The starting design was a 69-residue minibinder that sat with its fourth strand paired against a strand of the target, a DUF3052 domain-containing protein from Planctomycetota.

Target sequence: MAMESACHLKVGKERYEGKARMEADHIDFAGSTKYRFRIAELTAPRQEGPVVLFGFHGNTVSIDLHSEKTATHWIEHMLHPRTLADKLGIRDGQTIRIMNIDDPAFMNSLHNKSARVVHNGESRCDLVMLGVERASELRQIEDLCENLESDGAIWVVLPKSVRTVTKANVHAAAREAGLTPVEVVDFSETQAAHKIMRPAHARAKRATAKAR

Starting binder: SKTLLKKEKVEGYSFLAKRDENGNIYYFLESDDGSETIQWPSAPMTPEGLEAARRMIRRFRERDRRRRR

Predicted complex (target, then binder):
Amino acid sequence: MAMESACHLKVGKERYEGKARMEADHIDFAGSTKYRFRIAELTAPRQEGPVVLFGFHGNTVSIDLHSEKTATHWIEHMLHPRTLADKLGIRDGQTIRIMNIDDPAFMNSLHNKSARVVHNGESRCDLVMLGVERASELRQIEDLCENLESDGAIWVVLPKSVRTVTKANVHAAAREAGLTPVEVVDFSETQAAHKIMRPAHARAKRATAKAR
Amino acid sequence: SKTLLKKEKVEGYSFLAKRDENGNIYYFLESDDGSETIQWPSAPMTPEGLEAARRMIRRFRERDRRRRR
């Protein structure tokens, strides 16, 4: 949806015409001058029709987005930014297996979801979160599919800048397990998460068989 | 890092309230054998909260029964 809009910006007494762009953690404005409004540093975000208002570094800021619908979407984003769990598709009622991940921010993001975390391979899982540091650890993927739901996914979490395990390694291991890469998200400053799943036709076939 | 405040038994799980070092309180359901933890973001340890926890446990059990075929 429209995360970029022509706008009229007011910062204190200053006024500018330009474009505003909503990002995950900030709003960028570009015109005759540039601003970056970090969402974590805003105060009292609110809406007046098509206008988004907030405090920032001691100034009142208003952004007229020329659309009440757009302003509503932007305010909602500013009040409820996506957590890491949201980015990973973690939802209430899911069963999740977590392996070799010791990241406090990730673990804290789970507390907002009524998800079941399992510590062994006995329960069927909607999601597997697999941390790896070496390519040899990717051999586990094939075995992990045994208890993965037909529409389930494996998130392979690996360091961004090392030679011991690469994106190409993940893709090769996924293909050998009958899985395909579908998405990448930023897991932390140092790690990326790569989502792999069964192809769409395989998901439909297994789901139909289980429904019987 | 979390300190246990309260514990109640619910259908093969323990309903736990724990406090972190910042004073935030978190609720969990842990299975008796330690193999599972259910995150519980919304209900305190009241009679209503315990009944909601029981319903959630039953939903996971029913889902497990359907999916093991």

Backbone hydrogen bonds joined binder S35, T37 and Q39 to target H119, V117 and A115. The binder's helix lay alongside, with F60 against target G93 and R116, and R63, D64 and R67 forming salt bridges. Every structure and binding outcome here comes from computation, not experiment.

## Variant 1: R67L

The R67L variant brought no predicted gain or loss and was not kept. Leucine still touched target E149 but gave up arginine's salt bridges to D126 and E149. Binder R63 picked up a bridge to E149, which may have compensated.

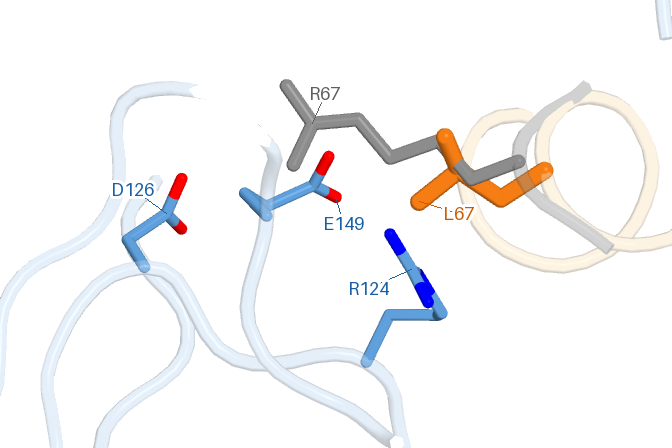
R67L near target R124, D126 and E149, with the old side chain gray, the new one orange and target residues blue. These views use one predicted model apiece and draw its polar contacts as dashes; the discussion ignores those that don't recur across predictions.

## Variant 2: Q39M

Q39M appeared beneficial to predicted binding and joined the parent sequence. Methionine lost glutamine's hydrogen bond to target H111, kept the backbone pairing and reached V117 as well as L110. A flexible, nonpolar side chain plausibly suited this greasy patch. Binder T37 also gained a hydrogen bond to target H119.

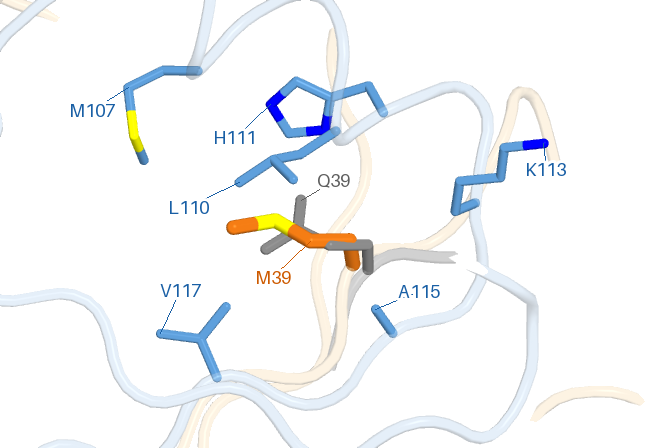
Q39M beside target L110, H111, A115 and V117.

## Variant 3: E36D

With E36D, modelled association was on par with the parent sequence, which stayed unchanged. The shorter acid still bridged to target R116 and touched V118, although binder M39 slipped away from target V117.

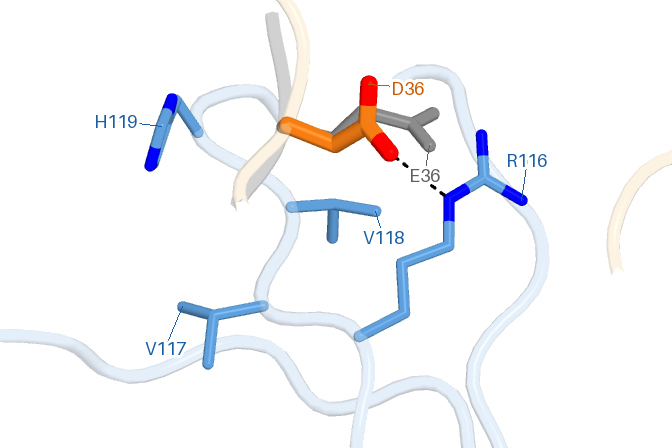
E36D beside target R116 and V118.

## Variant 4: F60L

The F60L variant was predicted to bind worse and was dropped. Leucine retained contact with target R116 but not G93, whose exposed backbone probably suited a broad, flat ring. Binder R63 also lost its bridge to target D126 and sat near the like-charged R116.

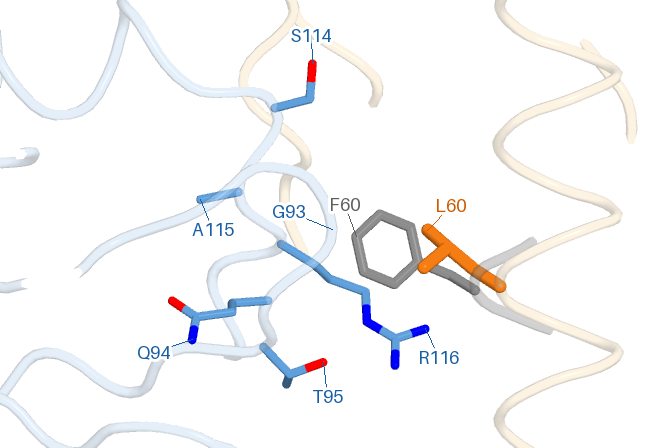
F60L near target G93 and R116.

## Variant 5: R63K/R67K

R63K/R67K appeared inconsequential for computed binding and was set aside. K63 preserved the hydrogen bond to target G93's backbone and the bridge to D126. K67 bridged to E149 and touched R124, but no longer paired with D126. Lysines seemed adequate beside these acidic residues.

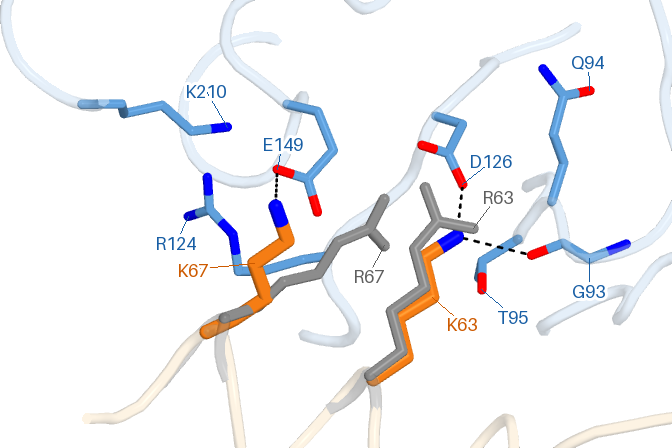
R63K/R67K near target G93, R124, D126 and E149.

## Variant 6: T37F

For the binder carrying T37F, predicted association was disfavored, so threonine stayed. The ring leaned against target V117 and H119 but could not supply threonine's hydrogen bond to H119. Binder F28 and M39 lost contact with target H111 and V117, respectively, and binder R67 approached the target's positive R116 and R124. The added bulk may have unsettled the fit.

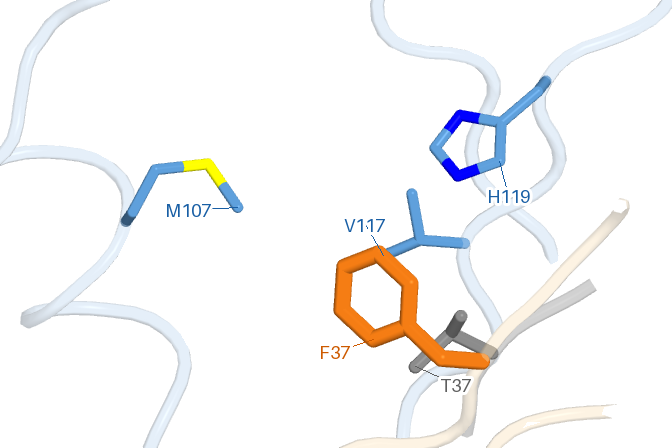
T37F beside target V117 and H119.

## Variant 7: W40M

The W40M variant was a keeper, predicted to bind better, and became the parent sequence. Tryptophan in this loop had only grazed target H111, K113 and S114, and methionine made no lasting contact with the target. Binder M39 even lost touch with target V117, so the contacts did not explain the gain.

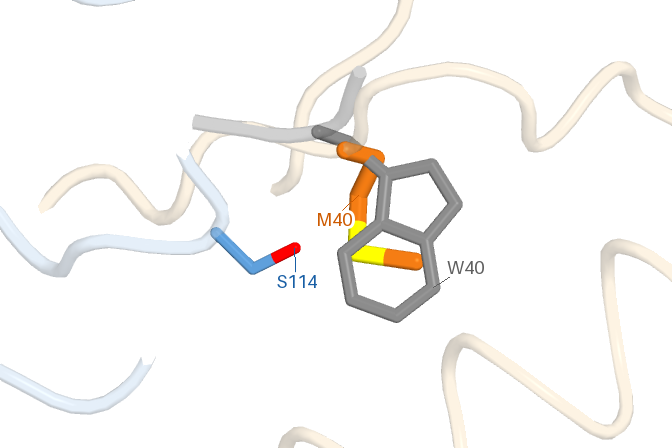
W40M near target S114.

## Variant 8: E36I

E36I appeared detrimental to modelled binding and was discarded. Isoleucine still rested against target R116, but the salt bridge and the V118 contact disappeared. Since aspartate had been tolerated, negative charge probably mattered more here than length.

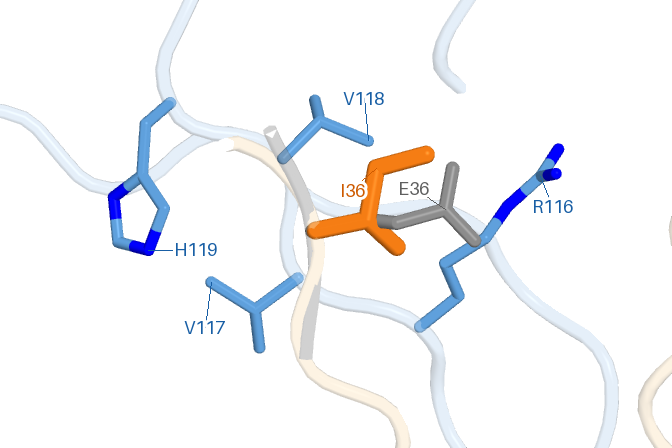
E36I near target R116 and V118.

## Variant 9: P41E/R63Q

With P41E/R63Q, computed association matched the parent sequence, and neither replacement was kept. Proline had rested against target N112, K113 and S114; glutamate held only N112 and came near the like-charged D92. Q63 kept the hydrogen bond to target G93 and traded the D126 bridge for a hydrogen bond to T95. Binder T37 lost its bond to target H119. Opposing effects could have cancelled.

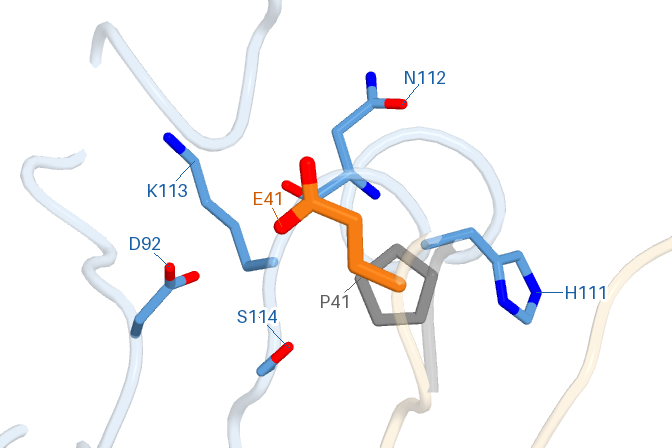
P41E near target D92, N112, K113 and S114.

## Variant 10: Y26F

The Y26F variant made no predicted difference, so tyrosine remained. Either ring lay against target H111, suggesting that the hydroxyl added little.

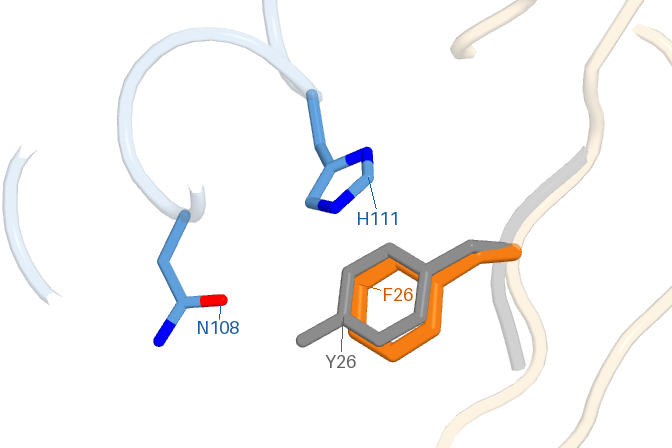
Y26F near target N108 and H111.

## Variant 11: R63K

R63K alone appeared inconsequential for modelled binding and was not adopted. Lysine's amine reproduced arginine's hydrogen bond to target G93 and its bridge to D126.

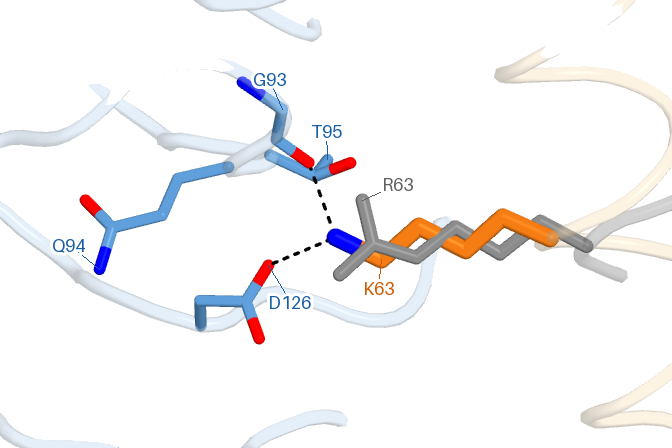
R63K near target G93 and D126.

## Variant 12: F60V

For the binder carrying F60V, predicted association was strongly disfavored, and phenylalanine stayed. Valine touched target R116 but missed G93, while binder E36 and M56 lost close packing with target R116 and S114, respectively. The penalty exceeded leucine's, consistent with a smaller side chain leaving a larger gap. Valine's poor fit in helices may have contributed.

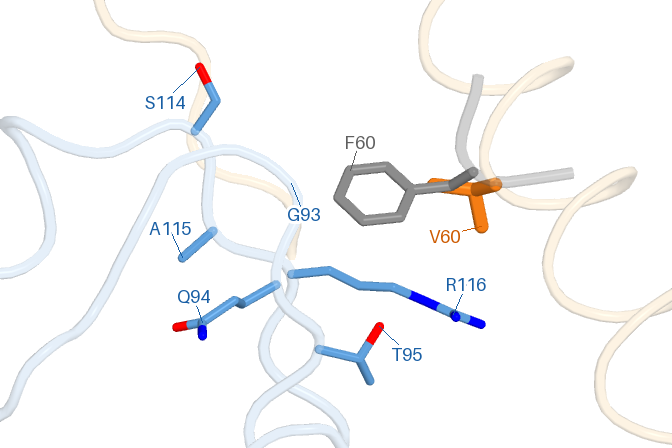
F60V near target G93, S114 and R116.

## Variant 13: S35G

The S35G variant neither gained nor lost in predicted binding and was left behind. This loop position bonded to target H119 through its backbone, which glycine could do too.

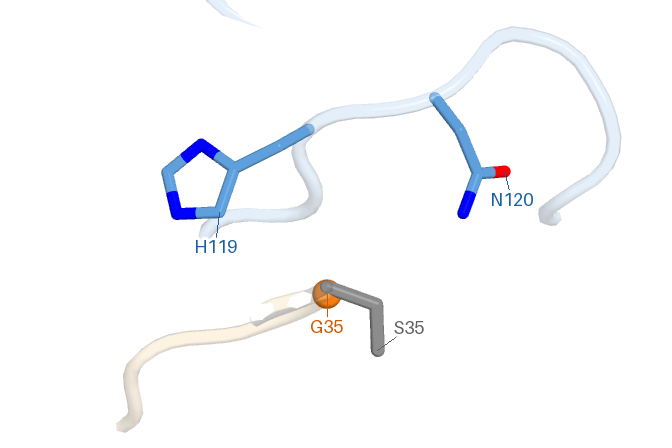
S35G beside target H119 and N120.

## Variant 14: M39Q

M39Q appeared detrimental to computed binding, so methionine stayed. Glutamine recovered its hydrogen bond to target H111, while binder T37 lost its own to target H119. Methionine was thus preferred even without its earlier V117 contact, perhaps because it better suited target L110 or helped position binder T37.

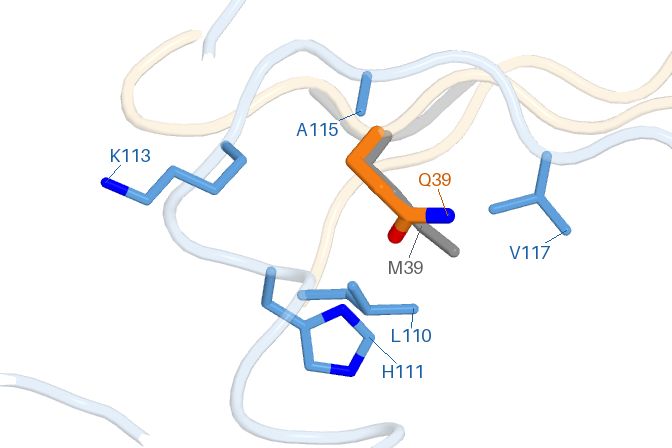
M39Q beside target L110, H111 and A115.

## Variant 15: E36D

With E36D, now alongside M40, modelled association was again level with the parent sequence, and glutamate remained. Both acids bridged to target R116 and touched V118.

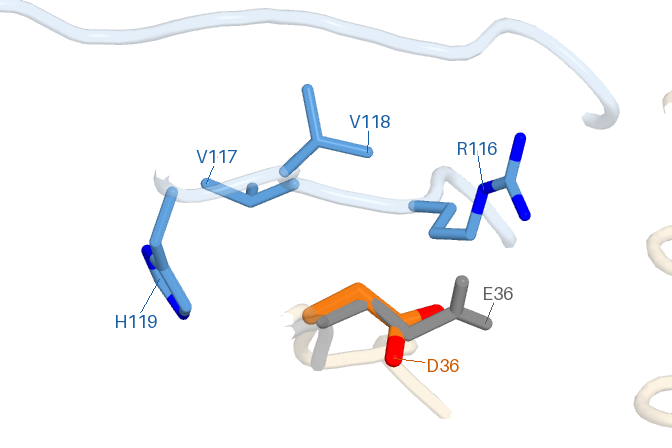
E36D next to target R116 and V118.

## Variant 16: R63P

The R63P variant was predicted to bind far worse and was dropped. Proline lost the links to target G93 and D126, and binder D64 lost its bridge to target R116. Lysine and glutamine had been tolerated, the latter alongside P41E, so lost charge seemed an unlikely explanation. Proline, which lacks a backbone NH, probably distorted the helix.

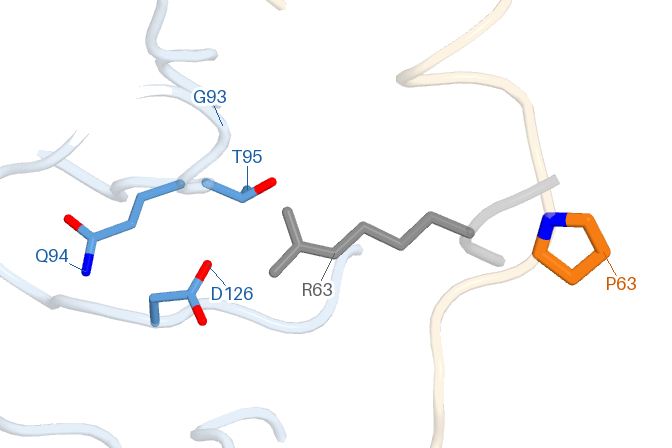
R63P near target G93 and D126.

## Variant 17: E36D/R59F

E36D/R59F appeared beneficial to predicted binding, and both replacements entered the parent sequence. D36 preserved the contacts with target R116 and V118. In the helix, R59 had made no stable target contact, whereas F59 settled against target G93, though binder R63 lost its bridge to target D126. Because E36D alone had been neutral in the same parent sequence, the new ring was the likely source of the gain.

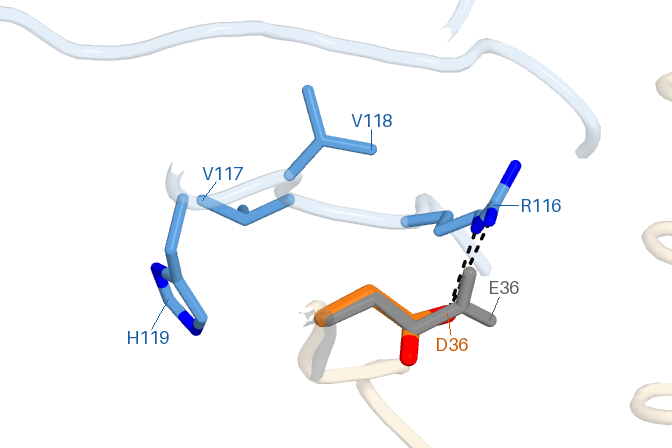
E36D with target R116, V117, V118 and H119.

## Variant 18: L29I

For the binder carrying L29I, computed association was strongly disfavored, and leucine stayed. Neither side chain, on the binder's third strand, made a sustained target contact. Binder T37 lost its hydrogen bond to target H119, but that had also happened in a neutral variant. The contacts left so large a drop unexplained; altered packing within the binder was one possibility.

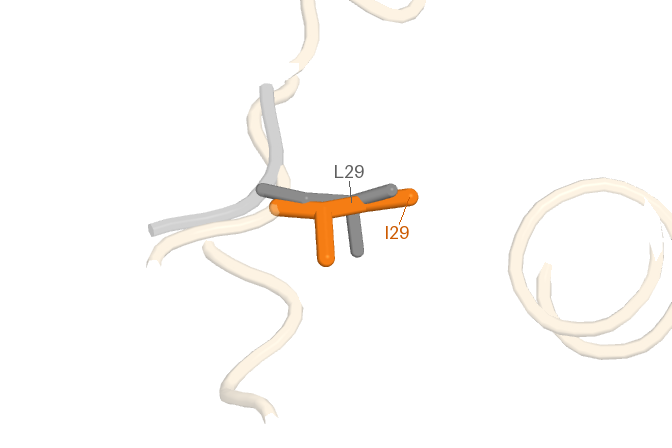
L29I, with no target residue close enough to be drawn.

## What the predictions favor

The best design was variant 17, which carried E36D/Q39M/W40M/R59F. It was predicted to bind far better than the start, with a confidently modelled interface.

Final binder: SKTLLKKEKVEGYSFLAKRDENGNIYYFLESDDGSDTIMMPSAPMTPEGLEAARRMIRFFRERDRRRRR

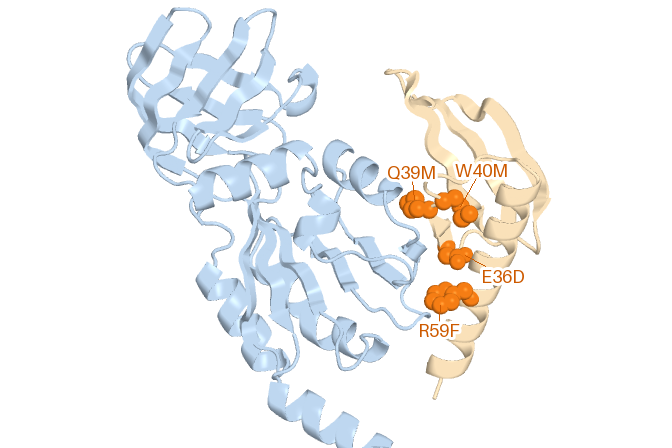
The final complex, with the target pale blue, the binder pale orange and side chains that differ from the start as orange spheres.

For this target, the predictions favor a paired strand flanked by aromatic rings. Binder positions 35, 37 and 39 supply backbone bonds to target H119, V117 and A115. Along that strand, they favor either acid at 36 to meet target R116, a small polar threonine at 37 near H119, and methionine at 39 against L110. On the helix, they favor phenylalanine at 60 across target G93, Q94, A115 and R116, and probably another at 59 against G93. Binder D64 also bridges to target R116, though it was never varied.

There is more freedom at binder positions 26, 35, 63 and 67, where either of the tested rings served at 26 and the salt bridges from 63 and 67 seemed individually dispensable. Methionine is preferred to tryptophan at 40, for unclear reasons. The predictions argue against shrinking F60, removing the acid at 36, a bulky ring at 37, glutamine at 39, proline at 63 and isoleucine at 29.